# Substitutions in a minibinder against a CBS domain-containing protein

The target was a CBS domain-containing protein from Thermococci.

Target sequence: MRVMDMKAPIKVYMTKKLLGVKPSTSVQEASRLMMEFDVGSLVVINDDGNVVGFFTKSDIIRRVIVPGLPYDIPVERIMTRNLITANVNTPLGEVLRKMAEHRIKHILIEEEGKIVGIFTLSDLLEASRRRLETAISAE

Starting binder sequence: SMSPRMQKLAQENKDIFVSLVKILDDEGVIDVTVDIVIVDGQVILDVRIFNRKTKEEQVILVNVGKPNE

Here is the predicted structure of the unmutated complex.
């Protein structure tokens, strides 16, 4: 069982498992990469090396599948452009409050203007998971 | 015995976790329970998240700290 410290910097809890694609990458190819590399989100990086967008598996469902759009459209058409970030030294509690205020499940973590990681609500829950049978049976 | 300052600190942080769990609860099947425990003057939240569909429980212990930092 993990004890989380609301005052510890977010870099203690963030993951560095981020993949980038070009704005021109198709939704289909992006989806294939997400499955192959077992990631739930991608950053979009332009030719200058700047992160210009972000999207998740959920965004693909919401913005491509549900509206019935073609799978060969570029990710730049459906990516989130208003990137919400937190500095690597931001306390966990402040990051969580920011995520609640913005109603986001994923927040990009930056250091000196560069995206260096991501923190997700799913990672928060997965790290704390325990089996109900184990707790009851006292294995 | 929890002081008013400890109660406020605990409640503010409890509200954050309730809000975050609601963001995750797309199907309306998540129950969240937050208990407050004081250890050596530190406010600890015992956050229990139960999914009624999967029957899974998740427990997060959160050290919120002291009110007079």
């Amino acid at each position: 069982m993990r004890v989380m410290d609301m005052k510890a910097p977010i870099k203690v809890y963030m993951t560095k498992k981020l993949l980038g694609v070009k704005p021109s990458t198709s939704v289909q190819e992006a989806s294939r990469l997400m499955m192959e590399f077992d990631v739930g989100s991608l950053v979009v990086i332009n030719d200058d090396g700047n992160v210009v967008g972000f999207f998740t598996k959920s965004d693909i469902i919401r913005r491509v599948i549900v509206p019935g759009l073609p799978y060969d459209i570029p990710v730049e058409r459906i990516m989130t452009r208003n990137l919400i970030t937190a500095n690597v030294n931001t306390p966990l509690g402040e990051v969580l409050r920011k995520m609640a205020e913005h109603r986001i499940k994923h927040i990009l973590i930056e250091e000196e203007g560069k995206i260096v990681g991501i923190f997700t609500l799913s990672d928060l829950l997965e790290a704390s998971r325990r089996r109900l049978e184990t707790a009851i049976s006292a294995e | 015995s929890m002081s008013p300052r400890m109660q406020k600190l605990a409640q503010e942080n409890k509200d954050i976790f309730v809000s975050l769990v609601k963001i995750l609860d797309d199907e309306g099947v998540i129950d969240v329970t937050v208990d407050i425990v004081i250890v050596d003057g530190q406010v600890i939240l015992d956050v229990r998240i139960f999914n009624r569909k999967t029957k899974e429980e998740q427990v997060i212990l959160v050290n919120v700290g002291k009110p007079n930092e």

All structures and binding effects described here were predicted computationally, and none was measured.

## The binder's tail and the hydrophobic face of helix 1

Design 1 combined K66L and E69D in the binder's C-terminal loop, where Lys66 grazed target Lys7 and Glu69 formed a salt bridge with it. Predicted affinity decreased sharply from that of the starting design. No reliable binding pose was obtained. The shorter aspartate may have reached Lys7 less easily, although the two substitutions were not tested separately.

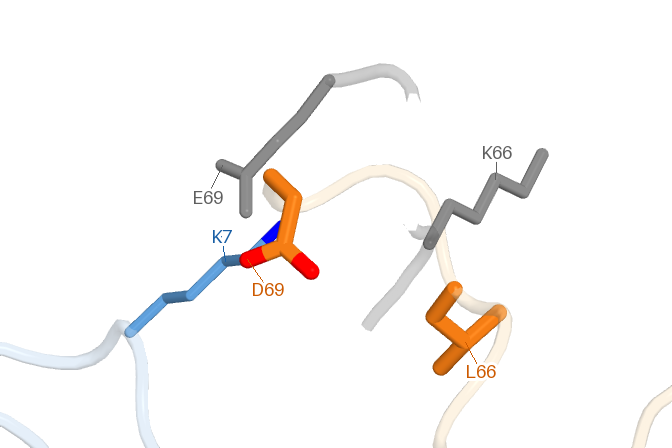
E69D and K66L near target Lys7, overlaid on the earlier pose, with old side chains in gray, new ones in orange and target residues in blue. Dashes in these pictures mark polar contacts in a single prediction; the discussion ignores those that don't recur across predictions.

Design 2 introduced I16Q into helix 1 of the starting binder, where Ile16 rested against target Leu96 and Arg97. The predicted effect was strongly negative, and the binder could not be placed with confidence. A polar amide was probably a poor match for the leucine and the aliphatic part of the arginine.

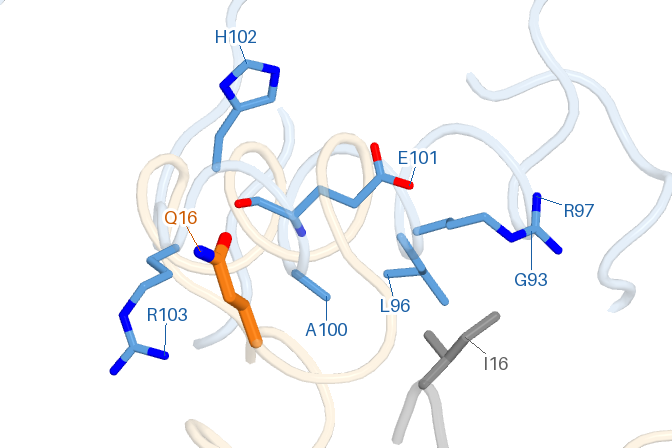
I16Q overlaid on the earlier pose, with target residues including Leu96, Arg97 and Ala100.

Design 3 carried V64F in strand 3, replacing a valine that made only marginal contact with target Met6 and Lys7. It was expected to be a much weaker binder than the starting design. No dependable pose emerged, and the valine's sparse contacts did not explain the loss, though the ring may have been too bulky for the site.

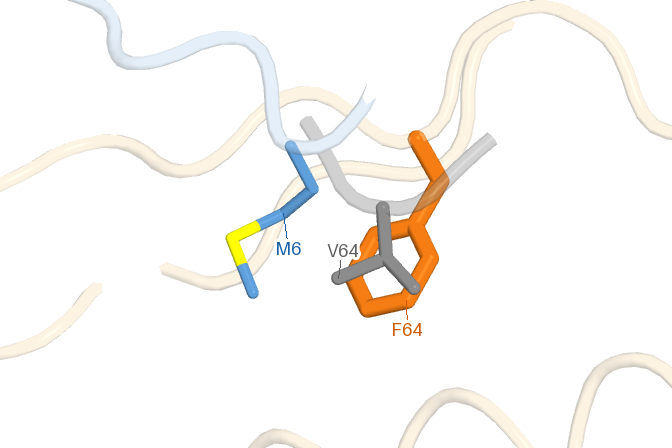
V64F beside target Met6.

Design 4 paired L20H in helix 1 with V62A in strand 3. Binder Leu20 sat among target Leu96, Met99, Ala100 and Leu121, while binder Val62 lay against target Met6. Predicted binding was far weaker, and the arrangement of the complex became uncertain. Burying a polar imidazole in that hydrophobic patch was a plausible cause, but this design did not separate it from the shortening at position 62.

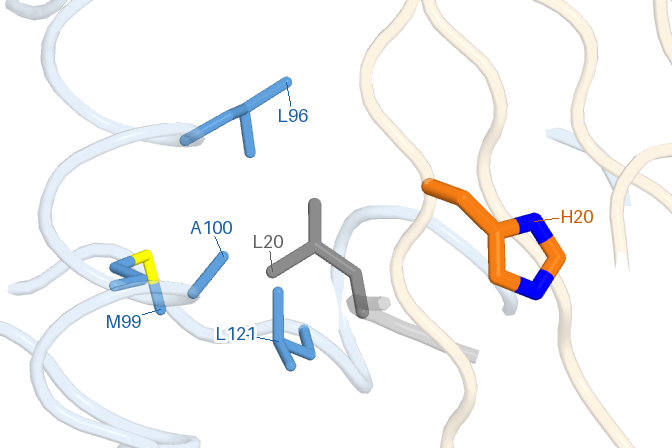
L20H overlaid on the earlier pose, among target Leu96, Met99, Ala100 and Leu121.

Design 5 changed only that leucine, through L20M, at the same hydrophobic patch. Predicted affinity decreased, again without a reliable pose. Since methionine is also nonpolar, the patch appeared to prefer the branched, less flexible shape of leucine. The starting sequence remained the best design so far.

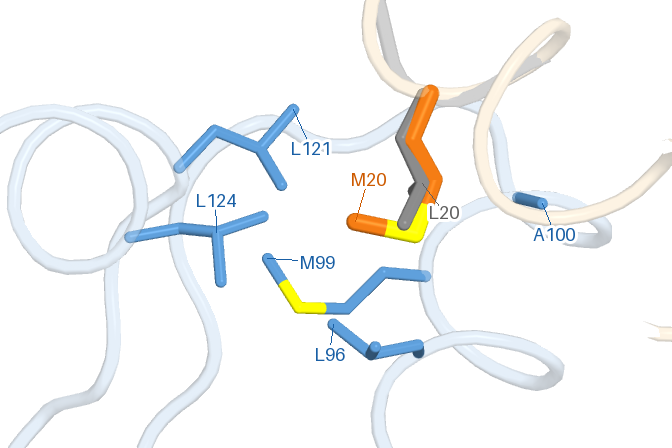
L20M with target Leu96, Met99, Ala100, Leu121 and Leu124.

## Target Arg103 and the target's N-terminal segment

Design 6 combined K22D in helix 1 with V62A in strand 3. Binder Lys22 had no consistent partner on the target, and binder Val62 contacted target Met6. The predicted effect was strongly positive, and both substitutions were carried forward. Asp22 formed a salt bridge with target Arg103, Ala62 kept the Met6 contact, and binder Ile60 gained one with target Leu124. Replacing a positive charge near an arginine with a negative one offered a likely explanation, although a contribution from the smaller alanine could not be excluded.

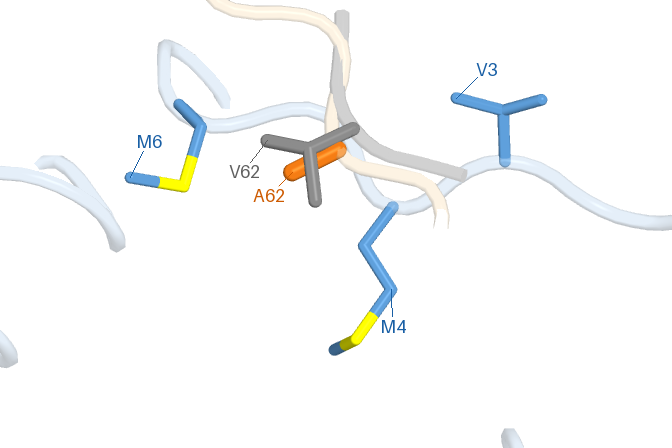
V62A with target Val3, Met4 and Met6.

Design 7 added L61N to design 6. In strand 3, Leu61 touched target Met1 and Val3 and shared a backbone hydrogen bond with target Met4. Predicted affinity was essentially unchanged, and the substitution was not kept. Asn61 lost the Met1 contact but retained the other interactions, suggesting that backbone pairing mattered more here than the side chain.

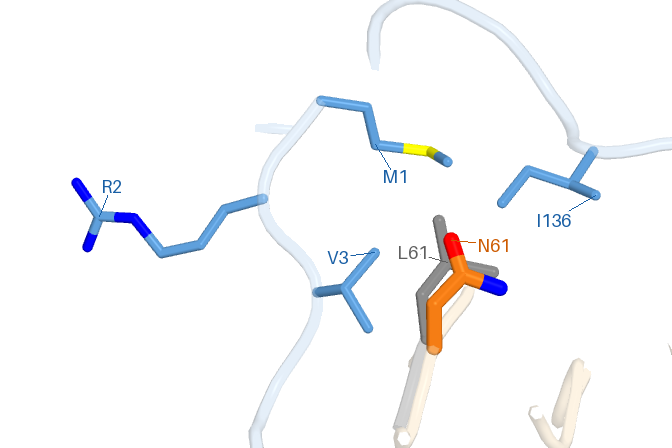
L61N with target Met1, Arg2, Val3 and Ile136.

Design 8 made the substitution F17L in helix 1, where Phe17 lay against target Met6 and Leu96. Predicted binding was stronger than for design 6, making this the best design so far. Leu17 only brushed Leu96, while binder Asn13 now reached Met6. The smaller side chain may have let the helix settle more comfortably, but the contacts alone did not clearly account for the gain.

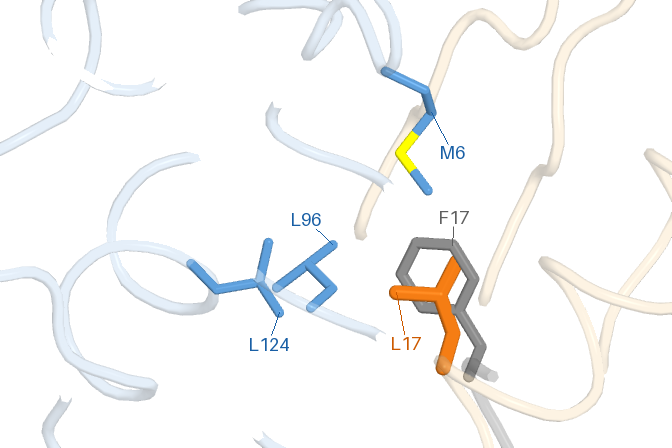
F17L with target Met6, Leu96 and Leu124.

Design 9 introduced N13Y, replacing the helix 1 asparagine that had come into contact with target Met6. The predicted effect was neutral, so design 8 was retained. Tyr13 touched target Met6 and Gly93 and hydrogen-bonded to target Glu94, and binder Leu17 also met Met6. These added interactions may have been offset by the cost of accommodating the ring and desolvating the glutamate.

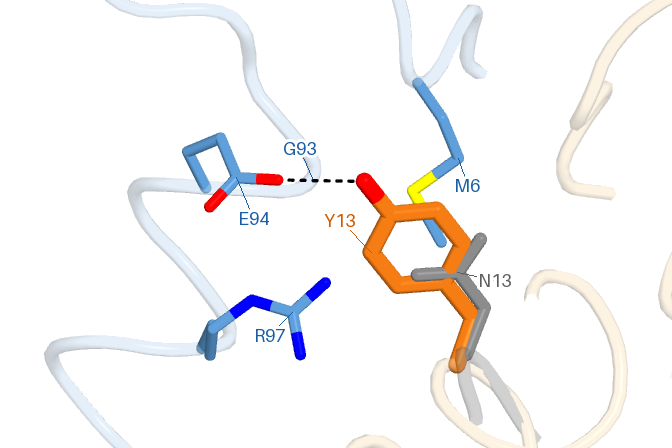
N13Y with target Met6, Gly93, Glu94 and Arg97.

## The C-terminal part of helix 1 and the paired strand

Design 10 carried L24Y in helix 1, where Leu24 contacted target Lys105, Leu121 and Leu125. Predicted affinity increased over design 8, and this became the best design so far. Tyr24 lay across target Leu121, Ser122, Leu125 and Glu126 and hydrogen-bonded to Glu126. Binder Val21 and Ile49 also reached Leu125, and binder Val59 paired its backbone with target Arg2, although binder Ile60 lost contact with target Leu124. Tyrosine probably suited this mixed surface because its ring could cover the leucines while its hydroxyl reached a polar partner.

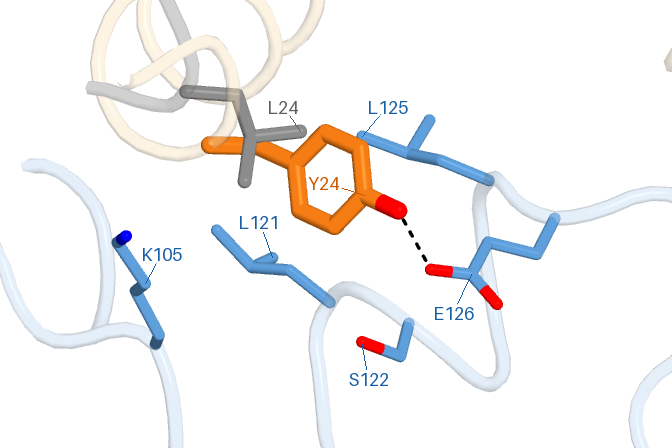
L24Y with target Lys105, Leu121, Ser122, Leu125 and Glu126.

Design 11 combined V21Y in helix 1 with L61Y in strand 3. Val21 had rested on target Leu125, while Leu61 touched target Met1 and made backbone hydrogen bonds with target Arg2 and Met4. Predicted binding was much weaker than for design 10. Tyr21 still met Leu125, and Tyr61 touched target Val3 and kept the Met4 bond, but the binder shifted. It lost the salt bridge from Asp22 to target Arg103, along with the contacts of Ile23 with target Leu121 and Tyr24 with target Ser122. The added bulk may have displaced the helix.

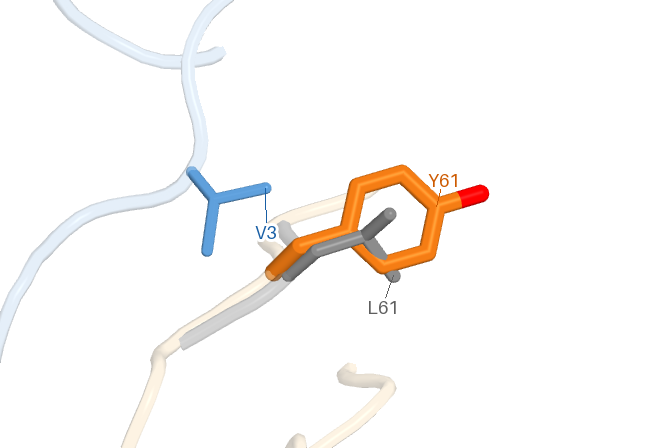
L61Y beside target Val3, with the previous binder overlaid on the new pose.

Design 12 placed D26I in the loop after helix 1, where Asp26 formed a salt bridge with target Lys105. The predicted effect was large and negative. Ile26 found no lasting target contact, binder Tyr24 lost both its packing and its hydrogen bond with target Glu126, and binder Val21 left target Leu125. Binder Ile60 regained target Leu124. The salt bridge therefore seemed to help position this end of the helix, a role that a nonpolar side chain could not fill.

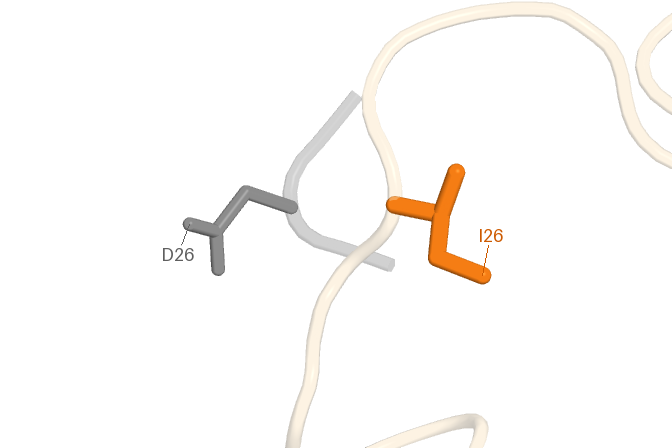
D26I with the previous binder overlaid on the new pose and no target residue near enough to be drawn.

Design 13 applied L61Y alone to design 10, replacing the leucine that touched target Met1 and paired with target Arg2 and Met4. Predicted affinity stayed about the same, and the substitution was not adopted. Tyr61 contacted target Met1 and Val3 and kept the backbone bond to Met4, though not to Arg2. This tolerance implicated V21Y, alone or together with L61Y, in the result for design 11.

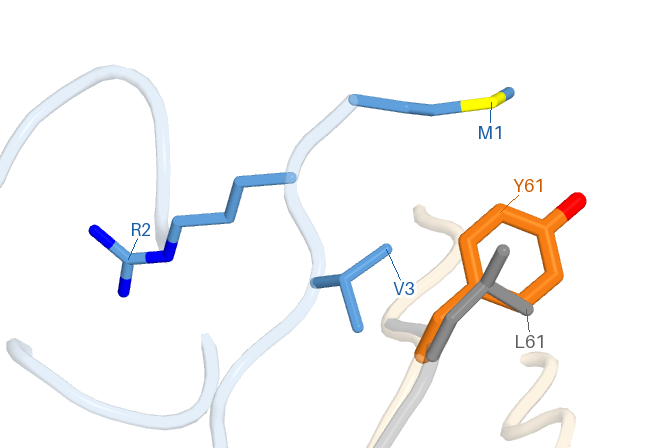
L61Y with target Met1, Arg2 and Val3.

Design 14 combined S19M and I23F in helix 1. Ser19 lightly touched target Ala100 and Arg103, whereas Ile23 nestled against target Arg103, Lys105 and Leu121. This design was expected to be a far weaker binder than design 10, and it gave no trustworthy pose. Both substitutions enlarged side chains close to the target, so crowding was plausible, but neither could be singled out.

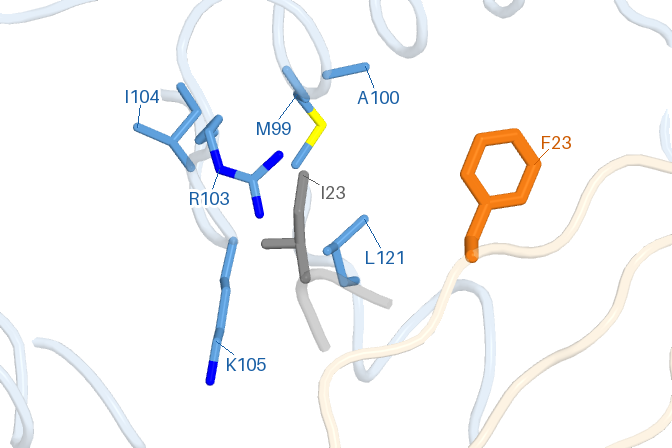
I23F overlaid on the earlier pose, with target residues including Arg103, Lys105 and Leu121.

## Strand 3 near target Ala127

Design 15 introduced E56F in strand 3, where Glu56 made only glancing contact with target Ala127. Predicted binding was comparable to that of design 10, which remained the best design so far. Phe56 merely skimmed target Leu125 and Arg129, and binder Ile49 lost its Leu125 contact. The position was probably too peripheral for the ring to bury much surface.

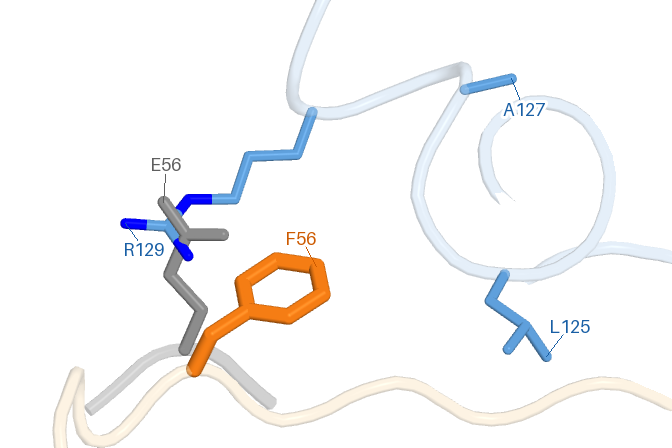
E56F with target Leu125, Ala127 and Arg129.

Design 16 paired the reversion Y24L with Q58L in strand 3. Tyr24 had covered target Leu121, Ser122, Leu125 and Glu126, hydrogen-bonding to the glutamate, while Gln58 touched target Ala127 and hydrogen-bonded to its backbone. The predicted effect was negative. Leu24 contacted target Lys105, Leu121 and Leu125, and Leu58 met target Leu125 and Arg129. Binder Val21 and Ile49 lost target Leu125, and binder Ile23 lost target Leu121, although binder Val59 gained a hydrogen bond to target Ser128 and binder Ile60 touched target Leu124. The inability of leucine side chains to hydrogen-bond may have mattered at either substituted position.

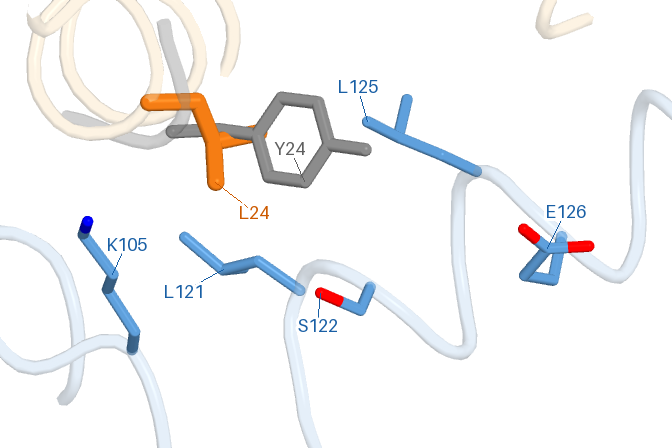
Y24L with target Lys105, Leu121, Ser122, Leu125 and Glu126.

Design 17 changed the same positions through Y24R and Q58F, replacing the hydrogen-bond partners of target Glu126 and Ala127. Predicted affinity decreased greatly relative to design 10, and the complex could not be modelled with confidence. Arginine may have covered the target leucines poorly or been repelled by target Lys105, and phenylalanine had no polar group to offer the target backbone. Their separate effects were not resolved.

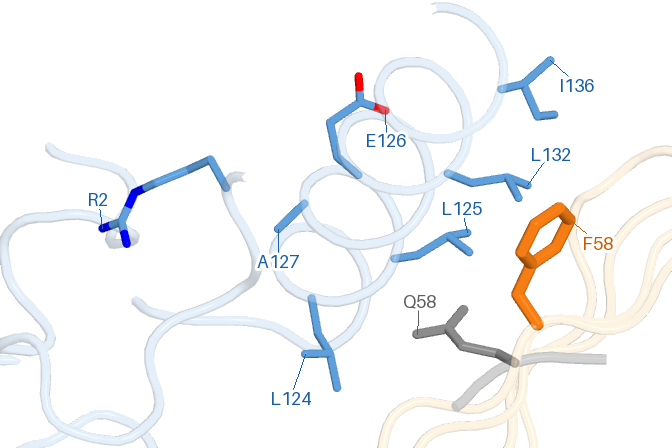
Q58F with target residues including Arg2, Leu125, Glu126 and Ala127.

Design 18 combined Q58H and N63L in strand 3. Gln58 hydrogen-bonded to the backbone of target Ala127, and Asn63 paired through its own backbone with target Met4 and Met6. There was no appreciable change in predicted affinity, and neither substitution was kept. His58 hydrogen-bonded to the backbone of target Leu125 and touched target Leu125, Glu126 and Ala127. Leu63 preserved the strand pairing and added a contact with target Val3. Each new residue appeared able to fill the role of the old one.

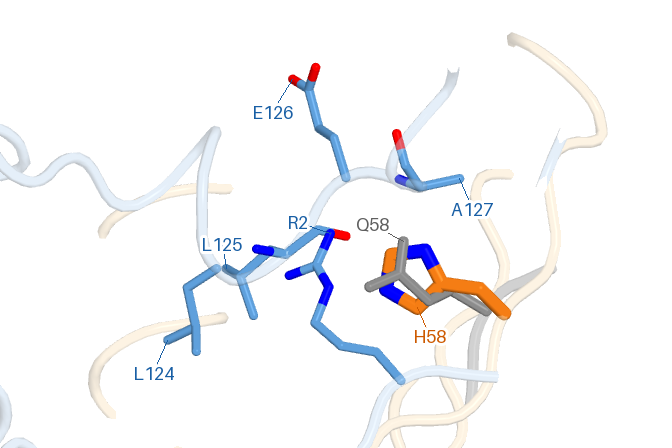
Q58H with target Arg2, Leu124, Leu125, Glu126 and Ala127.

## The interface as a whole

Design 10, carrying F17L, K22D, L24Y and V62A, was the best overall. It was expected to be a much stronger binder than the starting design, and its interface was modelled with confidence.

Final binder sequence: SMSPRMQKLAQENKDILVSLVDIYDDEGVIDVTVDIVIVDGQVILDVRIFNRKTKEEQVILANVGKPNE

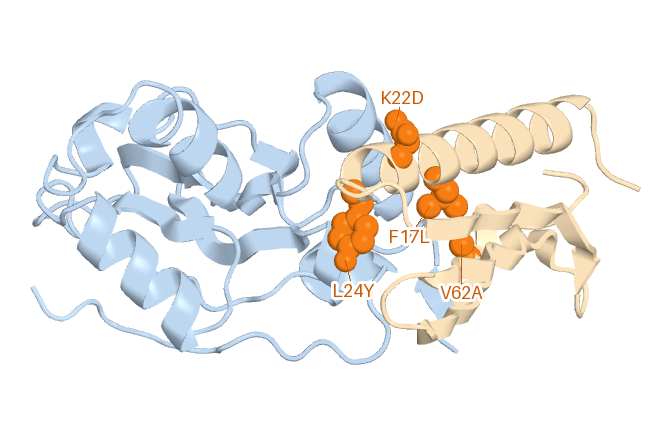
The final complex, with the target in pale blue, the binder in pale orange and side chains that differ from the start as orange spheres.

The predictions favored a binder helix with branched aliphatic residues at positions 16, 20 and 23, facing the target surface around Leu96, Met99, Ala100 and Leu121. Leucine was preferred to methionine at position 20 and to phenylalanine at 17. Tyrosine was preferred to leucine at 24, where it joined hydrophobic packing with a hydrogen bond to target Glu126. Around this core, binder Asp22, Asp26 and Glu69 met target Arg103, Lys105 and Lys7, respectively, although only Asp26 was tested by a single substitution.

Strand 3 paired with the target's N-terminal segment through the backbones of binder positions 59, 61 and 63, and the side chains tried at 61 and 63 could be accommodated. Alanine sufficed at 62, while 58 appeared to suit a hydrogen-bonding residue such as glutamine or histidine. The predictions argued against polar residues in the hydrophobic core, removal of the acid at 26, and phenylalanine at 64. Less directly, paired substitutions also cautioned against added bulk at binder positions 19, 21 and 23.